# Substitutions in a nanobody designed against ENY2

The target was the transcription and mRNA export factor ENY2 from *Diploscapter pachys*.

Target sequence: MSKGRLTQSVEKQFVESGEQQRIVDTLMKRLKESGWEDEVKKMVHKIIKEKGIGKDGATAEAIFEELKTPSRRLVSNETKQEVYQMIRKFVADQMNLDVDDI

Starting nanobody, numbered sequentially along the chain: QVQLQESGGGSVQAGGSLRLSCVASGSVNLILETDWYRQAPGKQRELVAGIGLIFGELYGDFVKGRFTISRDNAKNTVYLQMDSLKPEDTAVYYCAAELIVSSGRAYRYWGHGTQVTVSS

Predicted complex (target, then binder):
Amino acid sequence: MSKGRLTQSVEKQFVESGEQQRIVDTLMKRLKESGWEDEVKKMVHKIIKEKGIGKDGATAEAIFEELKTPSRRLVSNETKQEVYQMIRKFVADQMNLDVDDI
Amino acid sequence: QVQLQESGGGSVQAGGSLRLSCVASGSVNLILETDWYRQAPGKQRELVAGIGLIFGELYGDFVKGRFTISRDNAKNTVYLQMDSLKPEDTAVYYCAAELIVSSGRAYRYWGHGTQVTVSS
């Protein structure tokens, strides 16, 4: 009966409360700590070295498109689980108050 | 009970377009990611596109700008707009989603698939 309303309400609150931004900030911190940014930079340099720059080589748009999938694959399972745990805790708080927080 | 239902498949000639829809229904608290996969006979299932709450959009290498994934938050629906279709795109297209249910746990669900057939 209220299932669709629950989904929309939780997602809206996720964004409006600032929790989405807090999770993105945590994600960026973990990616930097894990060396993700350095690995992505290596992939950019490899593309440029192999294809060159410009119309006959790598453009910024082409590099972005080529990197999207491998960059997501570099996100560690530990980082993913931490993000999911933060989201799960937010959802739990939206559904019920935890009396242990008193 | 969460269900994913694909629609919008069919037959088109090469160069044509189709728009697939994936609708999530049931006890869903939050959708973390929705993906489209495809599988042709005798081939492995491969990622076509995904759209996530945190990680945004991604596309399989073969898409090359021909397909666009989008979501309508108000309808719990994810779309795959497929343009400039080729016979090589012929496959069963599956919707998959990772979502948080009422228990707070995350599960991955799959739809039943929709056939896309592109003729020469």

All structures and effects on binding described here were computed, and none was tested experimentally.

## The CDR2 and CDR1 loops

The first variant changed Leu58 to Asp in the binder's CDR2, where the leucine had rested against the target's Arg72. The predicted verdict was that binding worsened, and the starting design remained the running best. The variant could not be placed reliably on the target. Although aspartate complements arginine in charge, it may have been too short to replace the leucine's packing and too costly to strip of water.

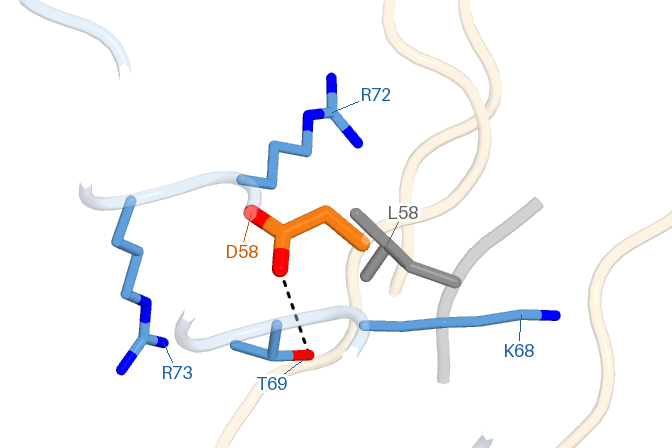
Leu58 to Asp near the target's Lys68, Thr69, Arg72 and Arg73, with the old side chain in gray, the new one in orange and target residues in blue. These views use one predicted model apiece and draw its polar contacts as dashes; a bond that most other predictions lack is treated as absent in the text.

In CDR1, Asn29, which lay against the target's Val91, was changed to Asp. Against the running best, this substitution was predicted to leave a poorer binder, and it was dropped. No dependable pose emerged. Since the two side chains are nearly identical in shape, the likely difficulty was a negative charge beside a nonpolar surface.

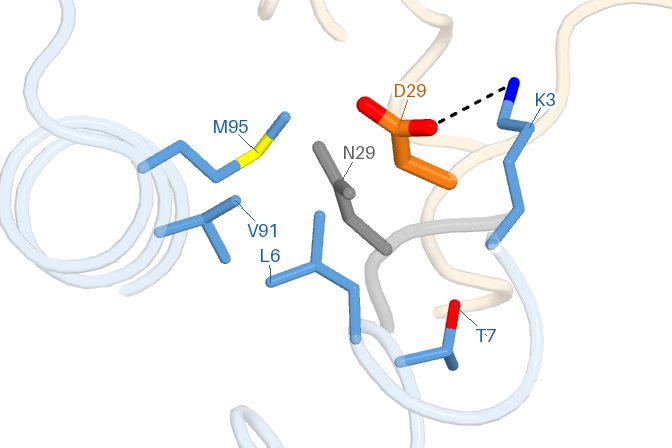
Asn29 to Asp, with the target's Leu6, Thr7, Val91 and Met95.

Another variant changed Leu58 to Gln, again replacing the side chain that met the target's Arg72. Introducing glutamine was predicted to raise binding, and this design became the running best. Gln58 lay against both Arg72 and Thr69 of the target. Elsewhere, the binder's Ile54 gained contact with the target's Ile23, its Asn29 left Val91, and its Glu57 came near the like-charged Glu65. Longer than aspartate and uncharged, glutamine plausibly preserved the packing while offering a polar tip to polar surroundings.

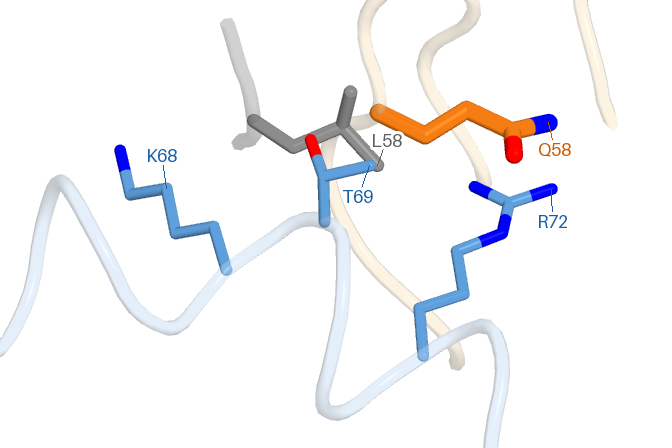
Leu58 to Gln, with the target's Lys68, Thr69 and Arg72.

## CDR2 and the surface around the target's Phe14

Leu53 of CDR2 touched the target's Phe14 and made a backbone hydrogen bond to its Gln20. When Leu53 was changed to Tyr, the computed verdict was weaker binding, and leucine was retained. The modelling settled on no convincing arrangement. A broad, rigid ring may have been hard to accommodate here, even with an aromatic neighbor.

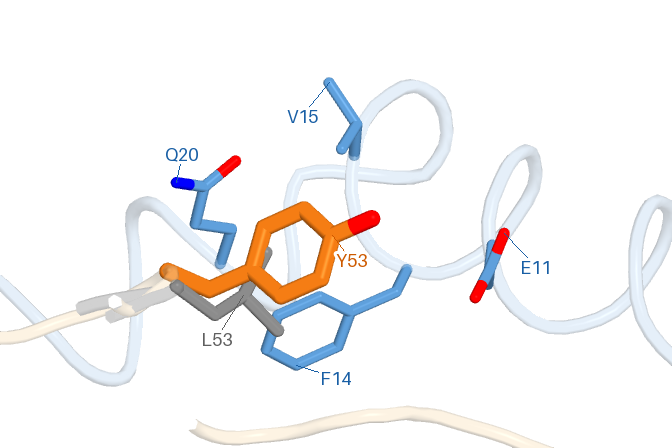
Leu53 to Tyr, with the target's Glu11, Phe14, Val15 and Gln20.

The substitution of Phe55 to Gly removed a CDR2 ring that contacted the target's Leu27, Arg72, Lys80, Val83 and Tyr84. It was predicted to leave a far poorer binder than the running best and was discarded. No trustworthy complex was obtained. The ring had probably served as an anchor among nonpolar side chains and the aliphatic stems of arginine and lysine. Glycine would leave that space empty and loosen the loop.

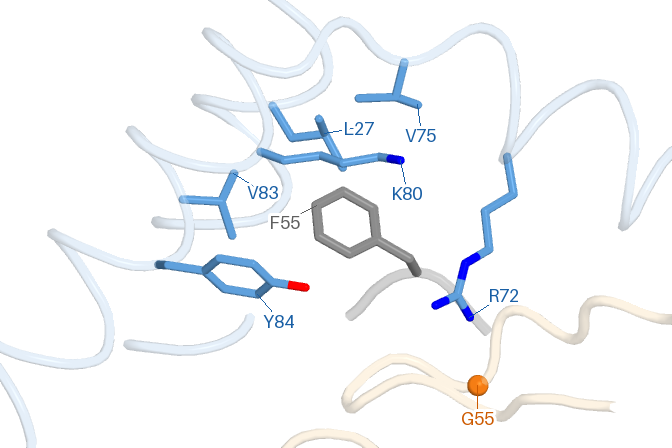
Phe55 to Gly, overlaid on the earlier design's pose, with the target's Leu27, Arg72, Val75, Lys80, Val83 and Tyr84.

In CDR1, Leu30 sat against the target's Val10, Glu11 and Val91. Changing Leu30 to Phe was expected to strengthen binding, and the substitution joined Gln58 in the running best. The phenylalanine kept those contacts and also reached the target's Phe14 and Ile87. The larger ring appeared to fill a hydrophobic patch that leucine had covered only in part.

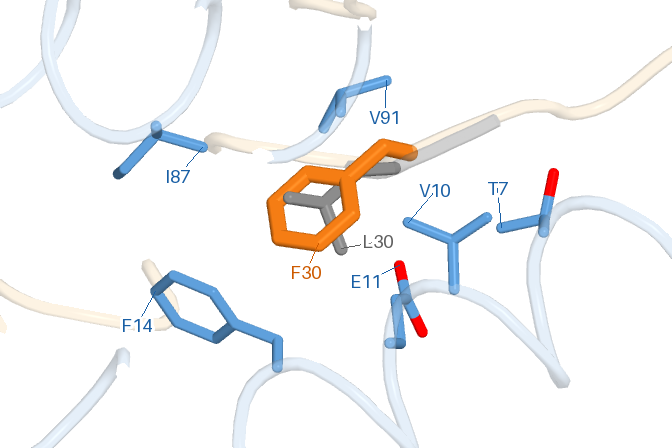
Leu30 to Phe, with the target's Val10, Glu11, Phe14, Ile87 and Val91.

Ile54 of CDR2, nestled among the target's Phe14, Ile23 and Val83, was changed to Leu. The prediction was that binding worsened greatly, so isoleucine stayed. The variant's position on the target was uncertain. These isomers are similarly hydrophobic, which suggested that the site depended on shape, specifically isoleucine's branch close to the backbone.

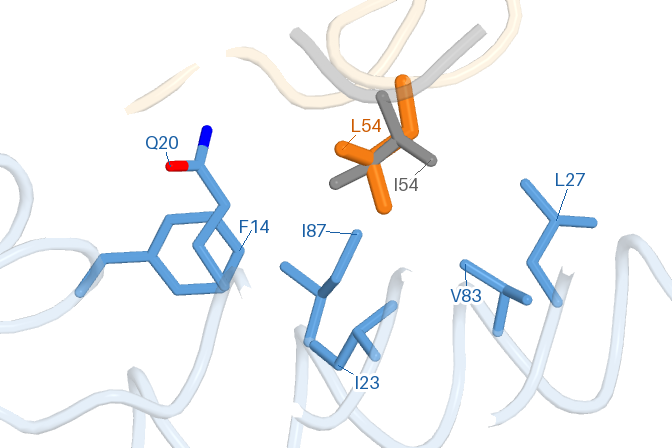
Ile54 to Leu, with the target's Phe14, Ile23, Val83 and Ile87.

## Polar contacts of the three loops

Glu57 of CDR2 formed a salt bridge with the target's Lys68. Against the running best, Glu57 to Gly was predicted to give a much poorer binder and was not kept. No credible pose was found. Glycine removed the charge and added flexibility beside the binder's Gly56, and either effect could have contributed.

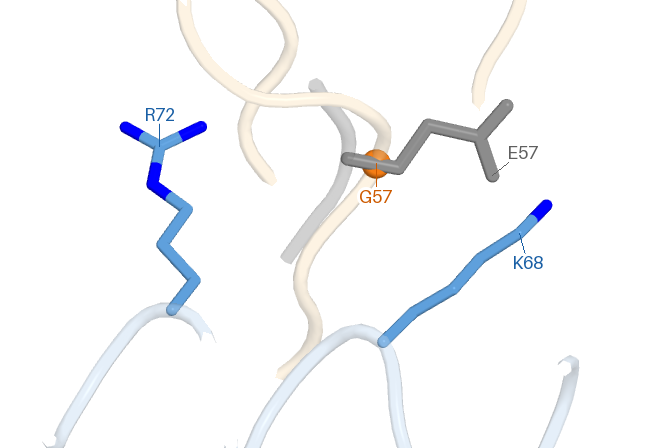
Glu57 to Gly, overlaid on the earlier design's pose, with the target's Lys68 and Arg72.

A further variant changed Glu57 to His, setting an imidazole in place of the acid paired with the target's Lys68. Introducing histidine was predicted to lower binding sharply, and the running best stood. This variant also lacked a reliable pose. Because histidine supplies a polar side chain without glycine's flexibility, the two results together pointed to the lost negative charge as the likely cause.

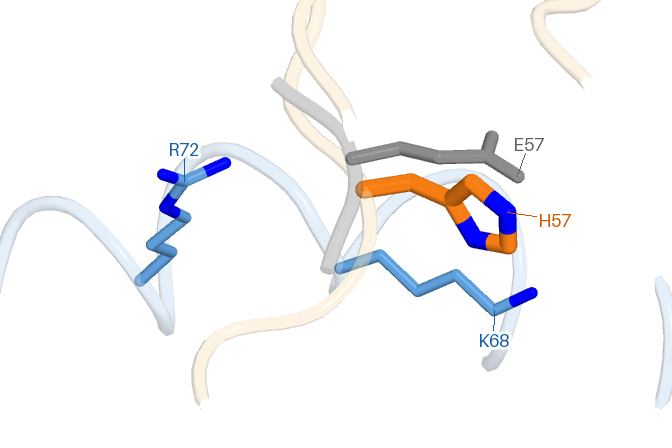
Glu57 to His, with the target's Lys68 and Arg72.

In the running best, Asn29 of CDR1 made a backbone hydrogen bond to the target's Thr7. For Asn29 to Gly, the modelled verdict was far weaker binding, and asparagine was retained. The complex could not be modelled with confidence. Glycine can make the same backbone bond, so that contact did not explain the result. Given the earlier aspartate variant, the neutral amide may have helped to hold the loop's shape.

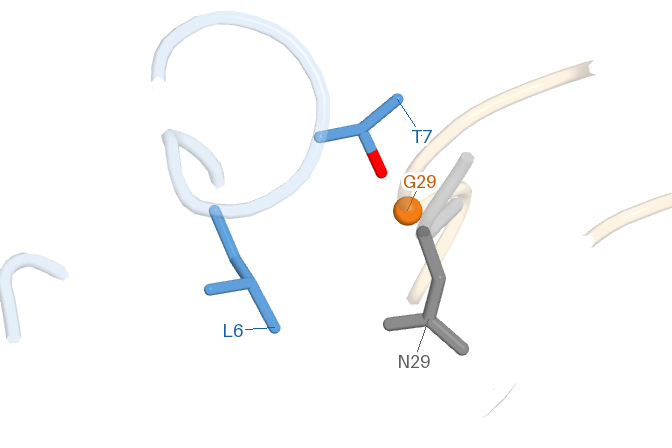
Asn29 to Gly, overlaid on the earlier design's pose, with the target's Leu6 and Thr7.

Gly104 of CDR3, whose backbone was hydrogen-bonded to the target's Arg88, was changed to Lys. The substitution was predicted to leave the binder about as good as the running best and was not adopted. Lys104 only brushed the target's Arg88 and Asp101. It probably stayed largely in solvent, where any attraction to the aspartate may have been offset by the nearby arginine.

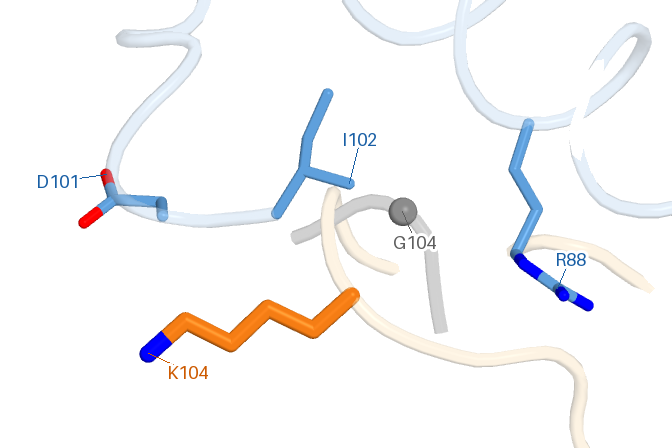
Gly104 to Lys, with the target's Arg88, Asp101 and Ile102.

## The helix carrying the target's Glu11 and Phe14

The binder's Leu53, still touching the target's Phe14 and bonded through its backbone to Gln20, was changed to Arg. Introducing arginine was predicted to raise binding, and it was carried forward with Phe30 and Gln58 as the running best. Arg53 lay along the target's Phe14 and Glu11 and formed a salt bridge with the latter. Unlike tyrosine, arginine has a slender, flexible stem, which presumably replaced the leucine's packing while delivering a complementary charge.

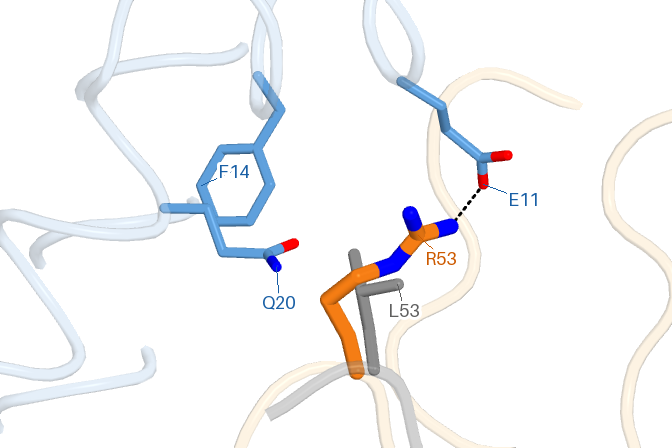
Leu53 to Arg, with the target's Glu11, Phe14 and Gln20.

Ile54 to Leu was then examined with Arg53 alongside, the isoleucine still contacting the target's Phe14, Ile23 and Val83. The computed verdict was that binding worsened, and the running best was unchanged. Leu54 kept Ile23 but exchanged Phe14 and Val83 for the target's Gln20 and Val24. In CDR1, the Leu32 backbone and Glu33 gained hydrogen bonds to the target's Tyr84, while Ile31 lost its backbone bond to Glu11. Leucine thus seemed to shift away from isoleucine's seat, again suggesting a requirement for shape.

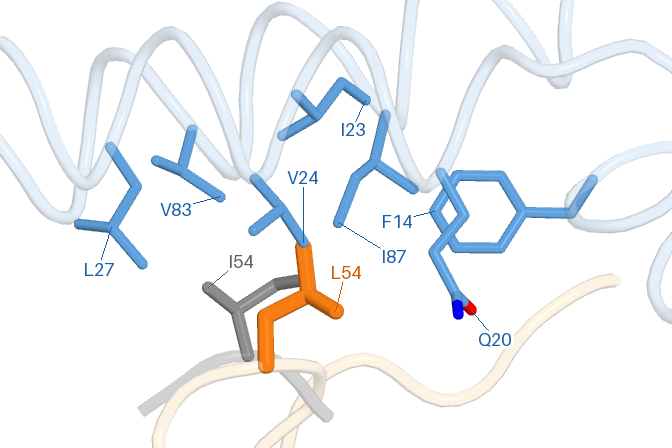
Ile54 to Leu, with the target's Phe14, Gln20, Ile23, Val24 and Val83.

Phe30 of CDR1 covered the target's Val10, Glu11, Phe14, Ile87 and Val91. Changing Phe30 to Lys was predicted to leave a far poorer binder than the running best, and phenylalanine stayed. No well-defined pose resulted. Lysine might in principle have paired with Glu11, but it probably brought a charge into a mostly hydrophobic patch while giving up the ring's broad contact.

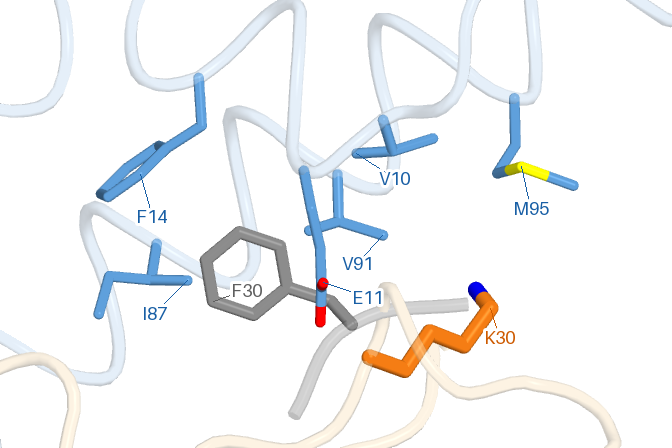
Phe30 to Lys, overlaid on the earlier design's pose, with the target's Val10, Glu11, Phe14, Ile87 and Val91.

## CDR3 and CDR1 around the target's Tyr84 and Glu11

Ala106 of CDR3 had no consistent contact with the target. Introducing Ala106 to Ile was expected to leave binding essentially intact, and the running best was kept. Ile106 did reach the target's Tyr84 and Arg88. These contacts may have been too peripheral and exposed to add much.

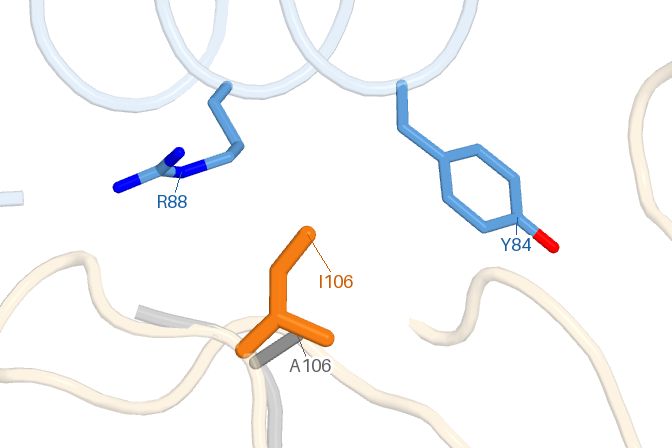
Ala106 to Ile, with the target's Tyr84 and Arg88.

Glu33 of CDR1, which formed a salt bridge with the target's Arg72, was changed to Thr. The predicted verdict was much weaker binding, and the variant was set aside. Thr33 merely grazed the target's Tyr84. Being short and neutral, threonine could not replace the ion pair, whose loss was the likely cause.

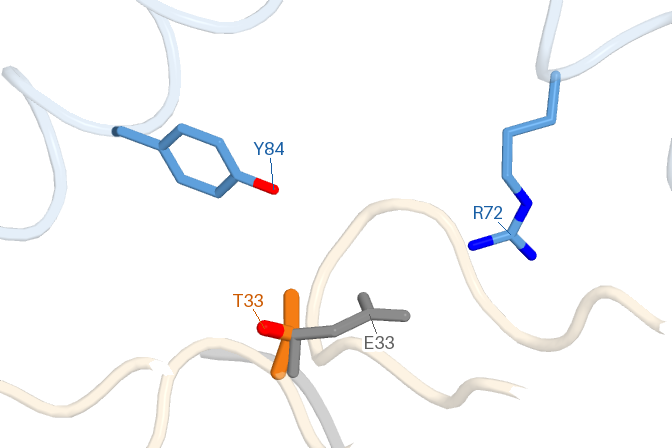
Glu33 to Thr, with the target's Arg72 and Tyr84.

Ile31 of CDR1, hydrogen-bonded through its backbone to the target's Glu11, was changed to Arg. Against the running best, this was predicted to give a far poorer binder, and it was not retained. Arg31 made only marginal contact with Glu11. The binder's Glu33 gained a hydrogen bond to the target's Tyr84, and its Glu57 was no longer close to the target's Glu65, but neither change evidently compensated. Isoleucine may have supported the loop that presented the backbone bond, and another arginine may have been redundant with Arg53 already engaging Glu11.

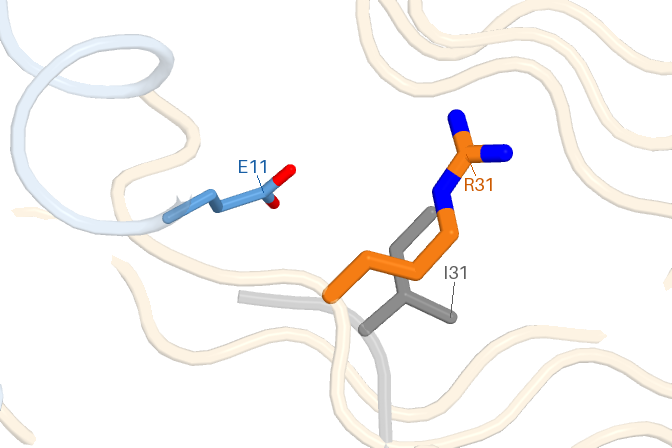
Ile31 to Arg, with the target's Glu11.

## The interface as a whole

The best design combined Leu58 to Gln, Leu30 to Phe and Leu53 to Arg. It was predicted to bind far better than the starting nanobody, although its interface was modelled with only moderate confidence.

Final sequence: QVQLQESGGGSVQAGGSLRLSCVASGSVNFILETDWYRQAPGKQRELVAGIGRIFGEQYGDFVKGRFTISRDNAKNTVYLQMDSLKPEDTAVYYCAAELIVSSGRAYRYWGHGTQVTVSS

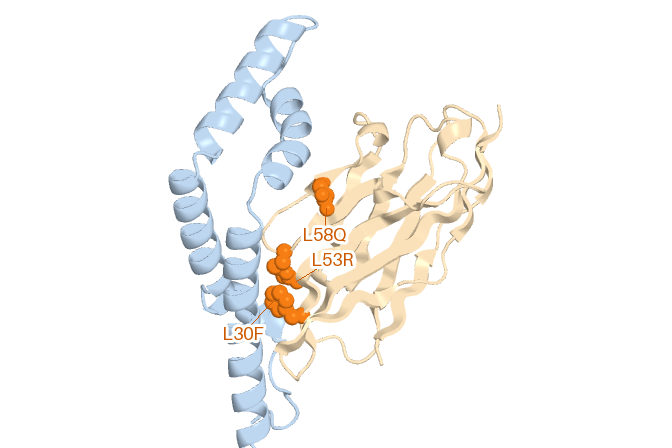
The whole final complex, with the target in pale blue, the binder in pale orange and the side chains that differ from the start as orange spheres.

The predictions favored a closely fitted hydrophobic center on the target's helices. This called for an aromatic ring at binder position 30, over the target's Val10, Phe14, Ile87 and Val91, and isoleucine at 54, against Phe14, Ile23 and Val83. Position 55 suited a large ring spanning the target's Leu27 to Tyr84 surface. The binder's Leu32 and Ile100, neither of which was varied, added packing around the target's Ile87.

Around this center, the predictions favored matched charges: glutamate at binder positions 33 and 57 for the target's Arg72 and Lys68, and arginine at 53 for its Glu11. Neutral glutamine was preferred at 58. The framework residues Asp61 and Arg71, also never varied, formed salt bridges with the target's Arg73 and Glu11 respectively.

The predictions argued against emptying, reshaping or charging the hydrophobic center, removing either glutamate, placing tyrosine at 53, or replacing the binder's Asn29 or Ile31 with the residues tried. Larger side chains at CDR3 positions 104 and 106 brought no expected gain. An opposite charge nearby was not sufficient in itself, as Asp58, Lys30 and Arg31 illustrated, and it appeared to help where the side chain could also preserve the local packing.